Edits to a nanobody directed at a bacterial RNA-binding protein

The starting design was a nanobody (VHH) modelled against a bacterial RNA-binding protein, which it met with all three CDR loops and part of its framework.

Target sequence: MNANFLEGTFQLRSDYIPLCDLLKICDIAETGGEAGLLIIDGEVMVDGEVELRKRAKIRAGQVVSGDGFRIHIAPAP

Starting binder sequence: QVQLVETGGGLVQPGGSLRLSCTASGFTISEKTMNWVRQAPGKGLEWLSLIGGRLTAISYADSVKGRFTISRDNAKNTLYLQMNSLQPDDTAVYFCARDNFLARRSGNFGLSHWGQGTQVTVSS

Backbone model:
């Protein structure tokens, strides 16, 4: 196990965050366009299932993952 | 312009310690996932450690876990690698780099924007 694997927790500010915005704010992608490409190409999973919708609403308790990353979603304070 | 400048390399004896620095300009280092990698003479790149931007995450390669510590100073816009218990096998040029998961499709750890590197030599 020697690959750069990013695993951590993202705390929501509200009830949800759109998937593409999550990937950008967590620096999985540098731009919205890059985030969109990862999503459309089927490289992003939500709770273990491929998610193709760029604007999918991501909520507390979900896990967003792909090759090299896993993001645990925590509720807003 | 995005720039990364590594410093702090040098010659150390086995068992010694060094702290590498990576000063960023053109972007805020605390907003990006940052990596340390190294290249030993005649070898390919070896990933060592990452620290997440806004995502709270730190990880290490098995070869350096327990000996190396990644950190950053946001006020100085600087990434660090504290290297303890250095051995001759740690001899390499060390680079810091920004992570880009889209670029991972090309098989280079997905790293974009690299520093020039700093030489670390561990020998008696």
């Amino acid at each position: 196990m020697n690959a750069n694997f990013l695993e951590g927790t993202f705390q929501l500010r509200s009830d949800y965050i759109p998937l593409c915005d999550l990937l950008k704010i967590c620096d999985i992608a540098e731009t919205g366009g890059e985030a969109g490409l990862l999503i459309i190409d089927g490289e992003v999973m939500v709770d273990g299932e491929v998610e193709l919708r760029k604007r999918a609403k991501i909520r507390a308790g979900q896990v967003v993952s792909g090759d090299g990353f896993r993001i645990h979603i925590a509720p807003a304070p | 312009q995005v720039q990364l400048v590594e410093t702090g390399g040098g010659l150390v004896q086995p068992g010694g310690s060094l702290r590498l620095s990576c000063t960023a300009s053109g972007f805020t280092i605390s907003e990006k996932t940052m990596n340390w990698v190294r290249q030993a003479p005649g070898k390919g790149l070896e990933w060592l450690s990452l620290i997440g931007g806004r995502l709270t995450a730190i990880s290490y390669a098995d070869s350096v876990k327990g000996r190396f510590t990644i950190s950053r100073d946001n006020a100085k816009n600087t990434l660090y690698l504290q290297m303890n218990s250095l051995q001759p096998d740690d001899t390499a040029v060390y680079f810091c780099a920004r992570d880009n998961f889209l670029a991972r499709r090309s098989g280079n750890f997905g790293l974009s924007h690299w520093g020039q590197g700093t030489q670390v030599t561990v020998s008696s």

All structures and binding changes were computed by structure prediction, not measured. Numbering runs sequentially along each chain and follows no antibody scheme.

Binder W47, L50, D99, R104 and F109 gathered around target N4. Binder L55 and F101 lay against a largely hydrophobic surface including target L6, while binder L102 rested on a helix. Binder K32, R98 and R105 formed salt bridges with acidic target residues. Each design was compared with the parent sequence, meaning the best found up to that point.

1. D99H, in CDR3, left predicted binding about the same, and the parent sequence was kept. Histidine preserved the aspartate's hydrogen bond to target N4 and added packing there, while binder N35 and R104 gained hydrogen bonds to the same residue. A negative charge therefore seemed unnecessary at this position.

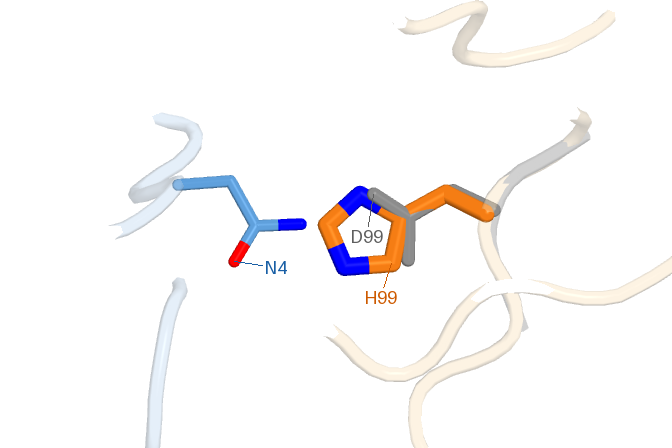
D99H beside target N4, with the old side chain gray, the new one orange and the target blue. Here and below, any dashes link polar atoms that lie close in one sampled model; the description keeps to bonds found in a majority of the models.

2. T56G in CDR2 with D99R in CDR3 greatly weakened predicted binding. Binder T56 had only grazed target E7, G8 and T9, and D99 had hydrogen-bonded to target N4. The design could not be placed reliably. Added loop flexibility or a bulky arginine might have been responsible, but their effects were not separable.

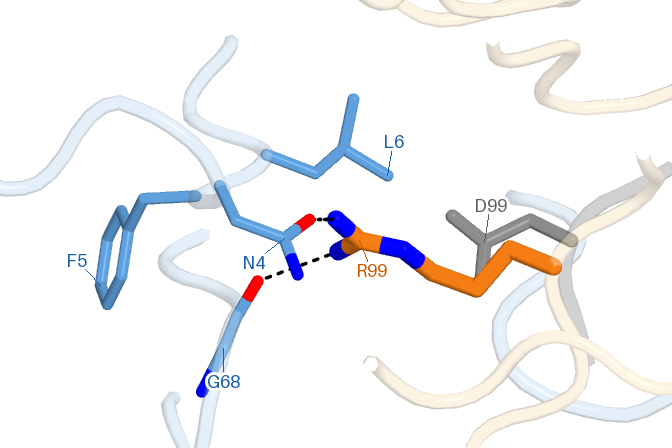
D99R with target N4, F5, L6 and G68.

3. For R104D with F109Q, both in CDR3, the prediction was sharply reduced binding. Both original residues had packed against target N4 and made hydrogen bonds with it. No dependable pose emerged, possibly because smaller polar side chains could not enclose that asparagine as well.

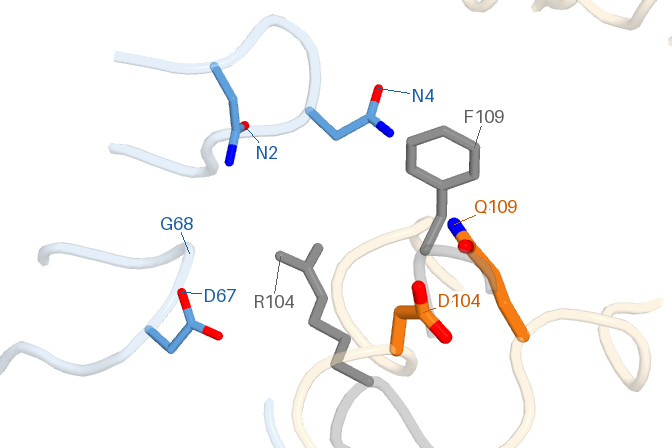
R104D and F109Q with target N2, N4, D67 and G68.

4. A57S, in CDR2, gave a better predicted binder than the parent sequence. Alanine had rested against target L6, whereas serine hydrogen-bonded to the backbone of target E7. A small hydroxyl side chain plausibly suited the exposed backbone of this strand. Binder F109 also gained contact with target A3, and L50 lost contact with target F5. A57S was carried forward.

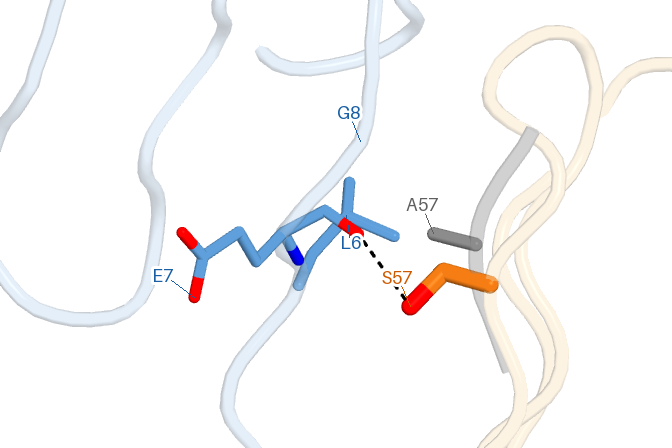
A57S beside target L6, E7 and G8.

5. D99R with L102Y, both in CDR3, worsened predicted binding. Arginine still hydrogen-bonded to target N4, but binder R104 lost its bond to that residue's backbone. Tyrosine kept leucine's packing against target L37 and L38 but not E34. Either larger side chain could have disturbed the loop's fit, and neither was retained.

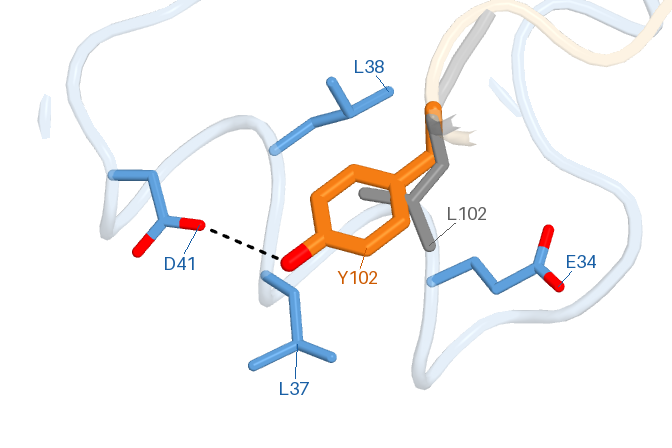
L102Y with target E34, L37, L38 and D41.

6. The CDR2 edit S57R severely weakened modelled binding. It removed the serine that had bonded to the backbone of target E7, and the binder's placement became uncertain. Since alanine and serine had both fitted, the space beside the strand was probably too tight for arginine.

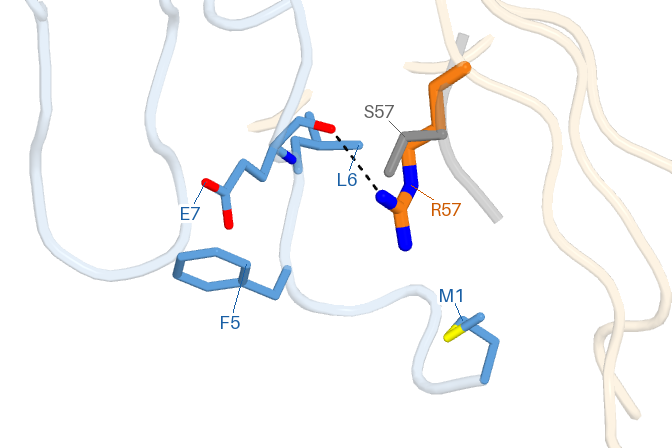
S57R with target M1, F5, L6 and E7.

7. For L55S in CDR2 with F109Y in CDR3, a large drop in binding was predicted. Leucine had covered target L6, G8, T9, F10, C26 and I71, and phenylalanine had lain against target A3 and N4. No reliable complex resulted. Loss of hydrophobic cover was a plausible cause, although tyrosine's added hydroxyl could not be excluded.

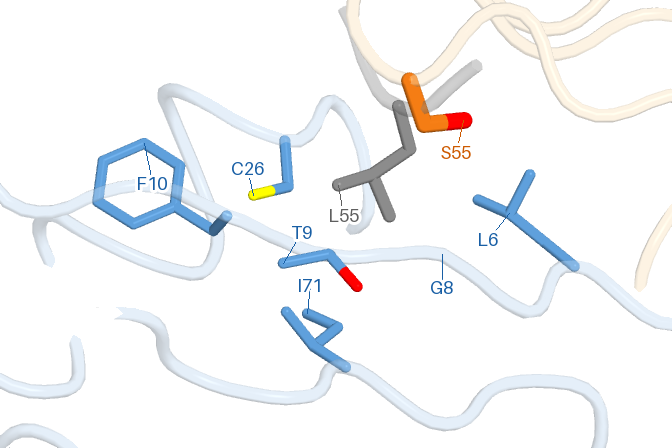
L55S laid onto the parent pose, with target L6, F10, C26 and I71 among its neighbours.

8. S57A in CDR2 with F101D in CDR3 gave a far poorer predicted binder. Serine had bonded to target E7, and phenylalanine had nestled among target L6, I28, G68 and F69. The new pose was unresolved. Because S57A merely restored the starting residue, the likelier cause was placing a charge in that hydrophobic patch.

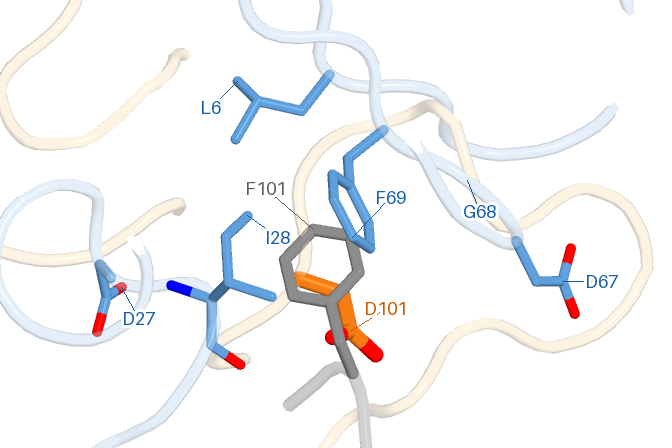
F101D laid onto the parent pose, near target L6, I28, G68 and F69.

9. T28I, in CDR1, made little difference to predicted binding and was not kept. Neither threonine nor isoleucine touched the target consistently, which probably explained why the change in polarity was tolerated.

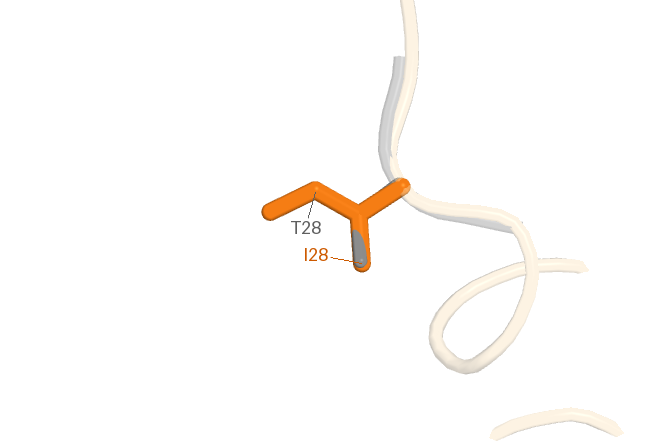
T28I, with no target residue close enough to be drawn.

10. The CDR3 edit R104E greatly weakened predicted binding. Arginine had packed against target N4 and bonded to its backbone, while glutamate yielded no trustworthy pose. A carboxylate cannot donate that hydrogen bond, and it may also have been repelled by nearby target E34 and D67.

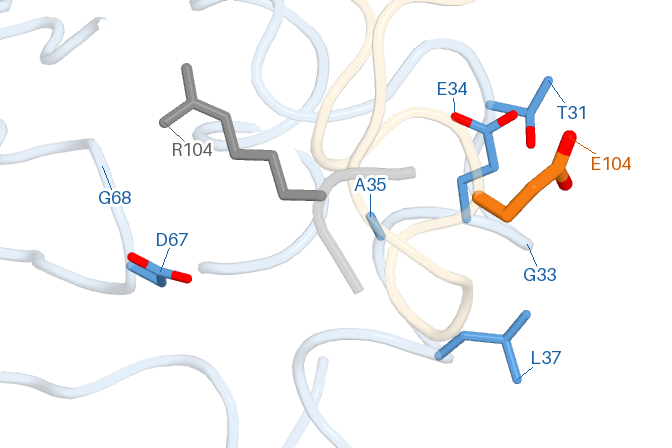
R104E laid onto the parent pose, near target E34, L37, D67 and G68.

11. For S59G in CDR2 with R98F in CDR3, the prediction was much reduced binding. Serine had only brushed target M1 and F5, but arginine had formed a salt bridge with target E30. Neither replacement held a steady contact. The pose shifted and binder K32 lost target D27, suggesting that lost charge pairing contributed, though neither edit was tested alone.

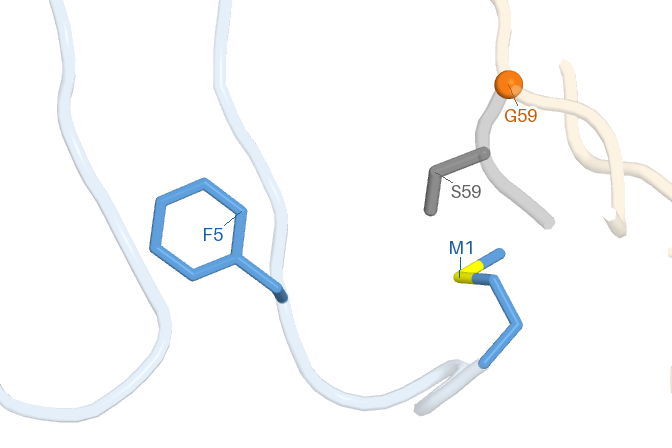
S59G with target M1 and F5.

12. K32S in CDR1 with R104H in CDR3 gave a much poorer predicted binder. Serine scarcely reached target D27, lysine's former salt-bridge partner. Histidine still contacted target N4 but lacked arginine's bond to its backbone. The binder moved, and its R98 lost the salt bridge to target E30. Removing two positive charges probably suited this acidic surface poorly.

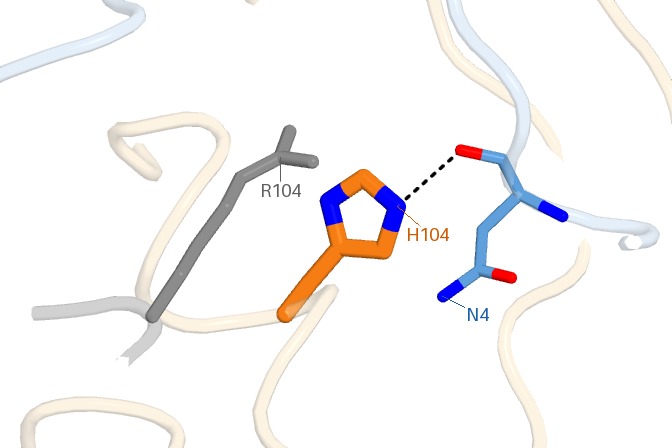
R104H beside target N4, with the old binder laid onto the new pose.

13. D99E with L102W, both in CDR3, greatly worsened predicted binding. Glutamate kept the hydrogen bond to target N4, and tryptophan, like leucine, lay against target E34, L37 and L38. Binder K32 and F109 lost packing with target D27 and A3, respectively, but these modest changes did not explain so large a decline.

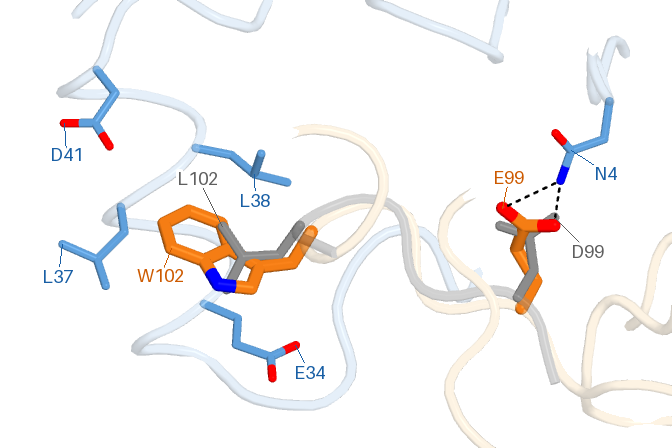
L102W and D99E with target N4, E34, L37, L38 and D41.

14. The CDR1 edit T33N strengthened predicted binding. Threonine had bonded to target D27 through its own backbone. Asparagine kept that bond, added hydrogen bonds to the backbone of target C26 and D27, and touched target L6, apparently owing to its amide's longer reach. Binder R98 replaced K32 as the salt-bridge partner of target D27, and binder N100 gained a hydrogen bond to target E30. T33N joined A57S in the parent sequence.

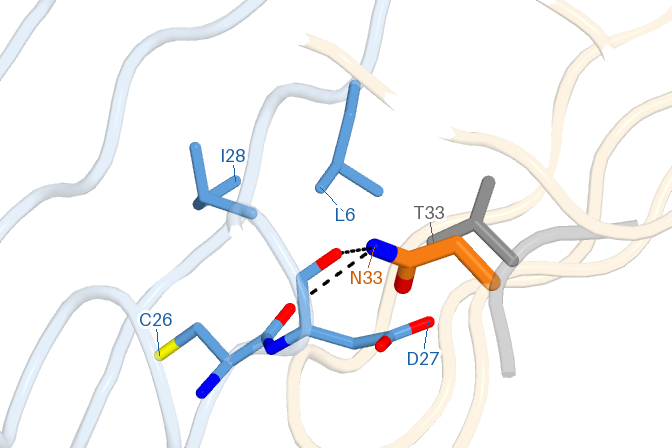
T33N with target L6, C26, D27 and I28.

15. For I29L, in CDR1, the prediction was essentially unchanged binding. Neither isomer made lasting contact with the target. Binder R98 regained its salt bridge with target E30, while framework residues W47 and D62 lost contacts with target M1, changes that may have offset each other. The edit was not adopted.

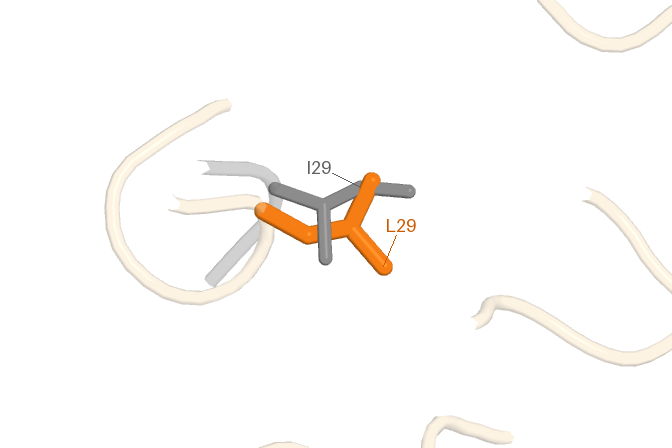
I29L, with no target residue near enough to appear.

16. L102I with R105N, both in CDR3, gave a far poorer predicted binder than the parent sequence. Isoleucine retained contact with target E34 but lost L38, and asparagine offered nothing in place of arginine's salt bridge with target D41. Both edits removed contacts with the same helical stretch, so either could have contributed.

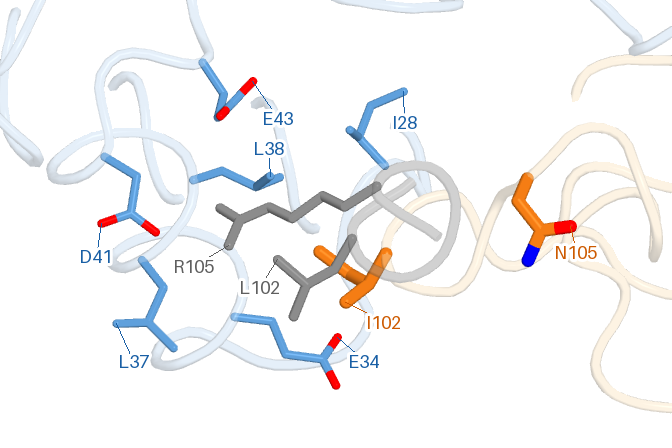
L102I and R105N near target E34, L38, D41 and E43.

17. R104L, in CDR3, worsened predicted binding. Arginine's packing and hydrogen bond at target N4 disappeared, and leucine found no stable partner. Binder N33 also lost contact with target L6. The decline with an uncharged replacement suggested that arginine's own interactions mattered, beyond any repulsion of an acidic substitute.

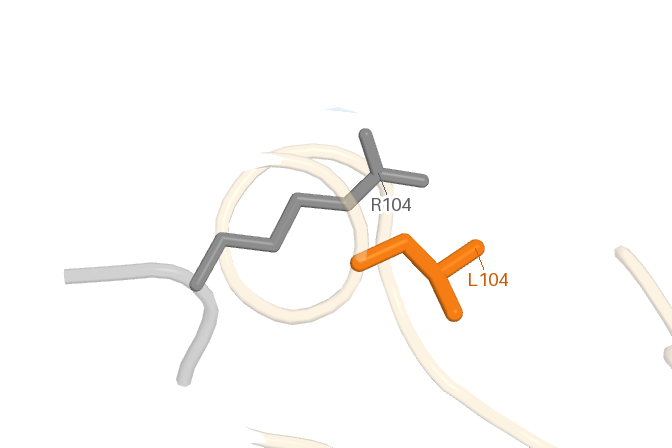
R104L with the old binder laid onto the new pose and no target residue close enough to be drawn.

18. L55I in CDR2 with D99Q in CDR3 strengthened predicted binding. Isoleucine stayed against target L6, G8, C26 and I71 while giving up T9 and F10. Glutamine preserved the hydrogen bond to target N4, and binder N35 and R104 gained bonds to that residue. Similar gains had accompanied D99H without benefit, so they were not a sufficient explanation, and neither edit could be credited alone. Both were carried forward.

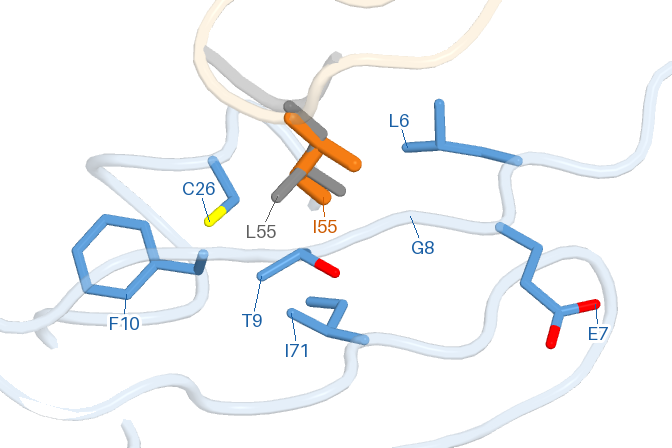
L55I with target L6, G8, T9, F10, C26 and I71.

The best design overall carried T33N, L55I, A57S and D99Q. It was predicted to bind far better than the starting design, and its interface was modelled with confidence.

Final binder sequence: QVQLVETGGGLVQPGGSLRLSCTASGFTISEKNMNWVRQAPGKGLEWLSLIGGRITSISYADSVKGRFTISRDNAKNTLYLQMNSLQPDDTAVYFCARQNFLARRSGNFGLSHWGQGTQVTVSS

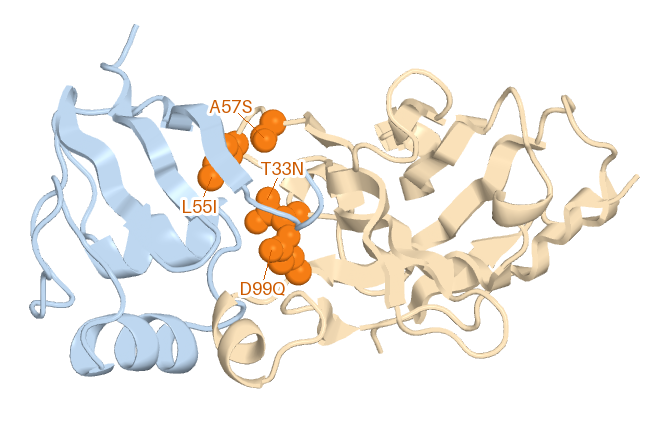
The final complex, with the target pale blue, the binder pale orange and side chains that differ from the start shown as orange spheres.

Taken together, the predictions favored hydrophobic side chains over the target's nonpolar patches: binder I55 against target L6, C26 and I71, F101 against target I28 and F69, and L102 against target L37 and L38. They also favored compact hydrogen-bonding residues where target backbone was accessible, namely binder N33 and S57, the two improvements made by single edits. Target N4 was best surrounded by binder N35, Q99 and R104 for hydrogen bonding and W47, L50 and F109 for packing. The acidic surface was matched by arginines, with binder R98 paired to target D27, R104 to target D67, and R105 to target D41 and E43.

The predictions most directly disfavored arginine at binder position 57 and glutamate or leucine at 104. Paired edits argued against a charge at 101 and, less certainly, against serine at 55, replacing leucine at 102 or phenylalanine at 109, and removing the positive charges at 32, 98 and 105. The edits at binder positions 28 and 29, which lacked steady target contact, brought no predicted gain.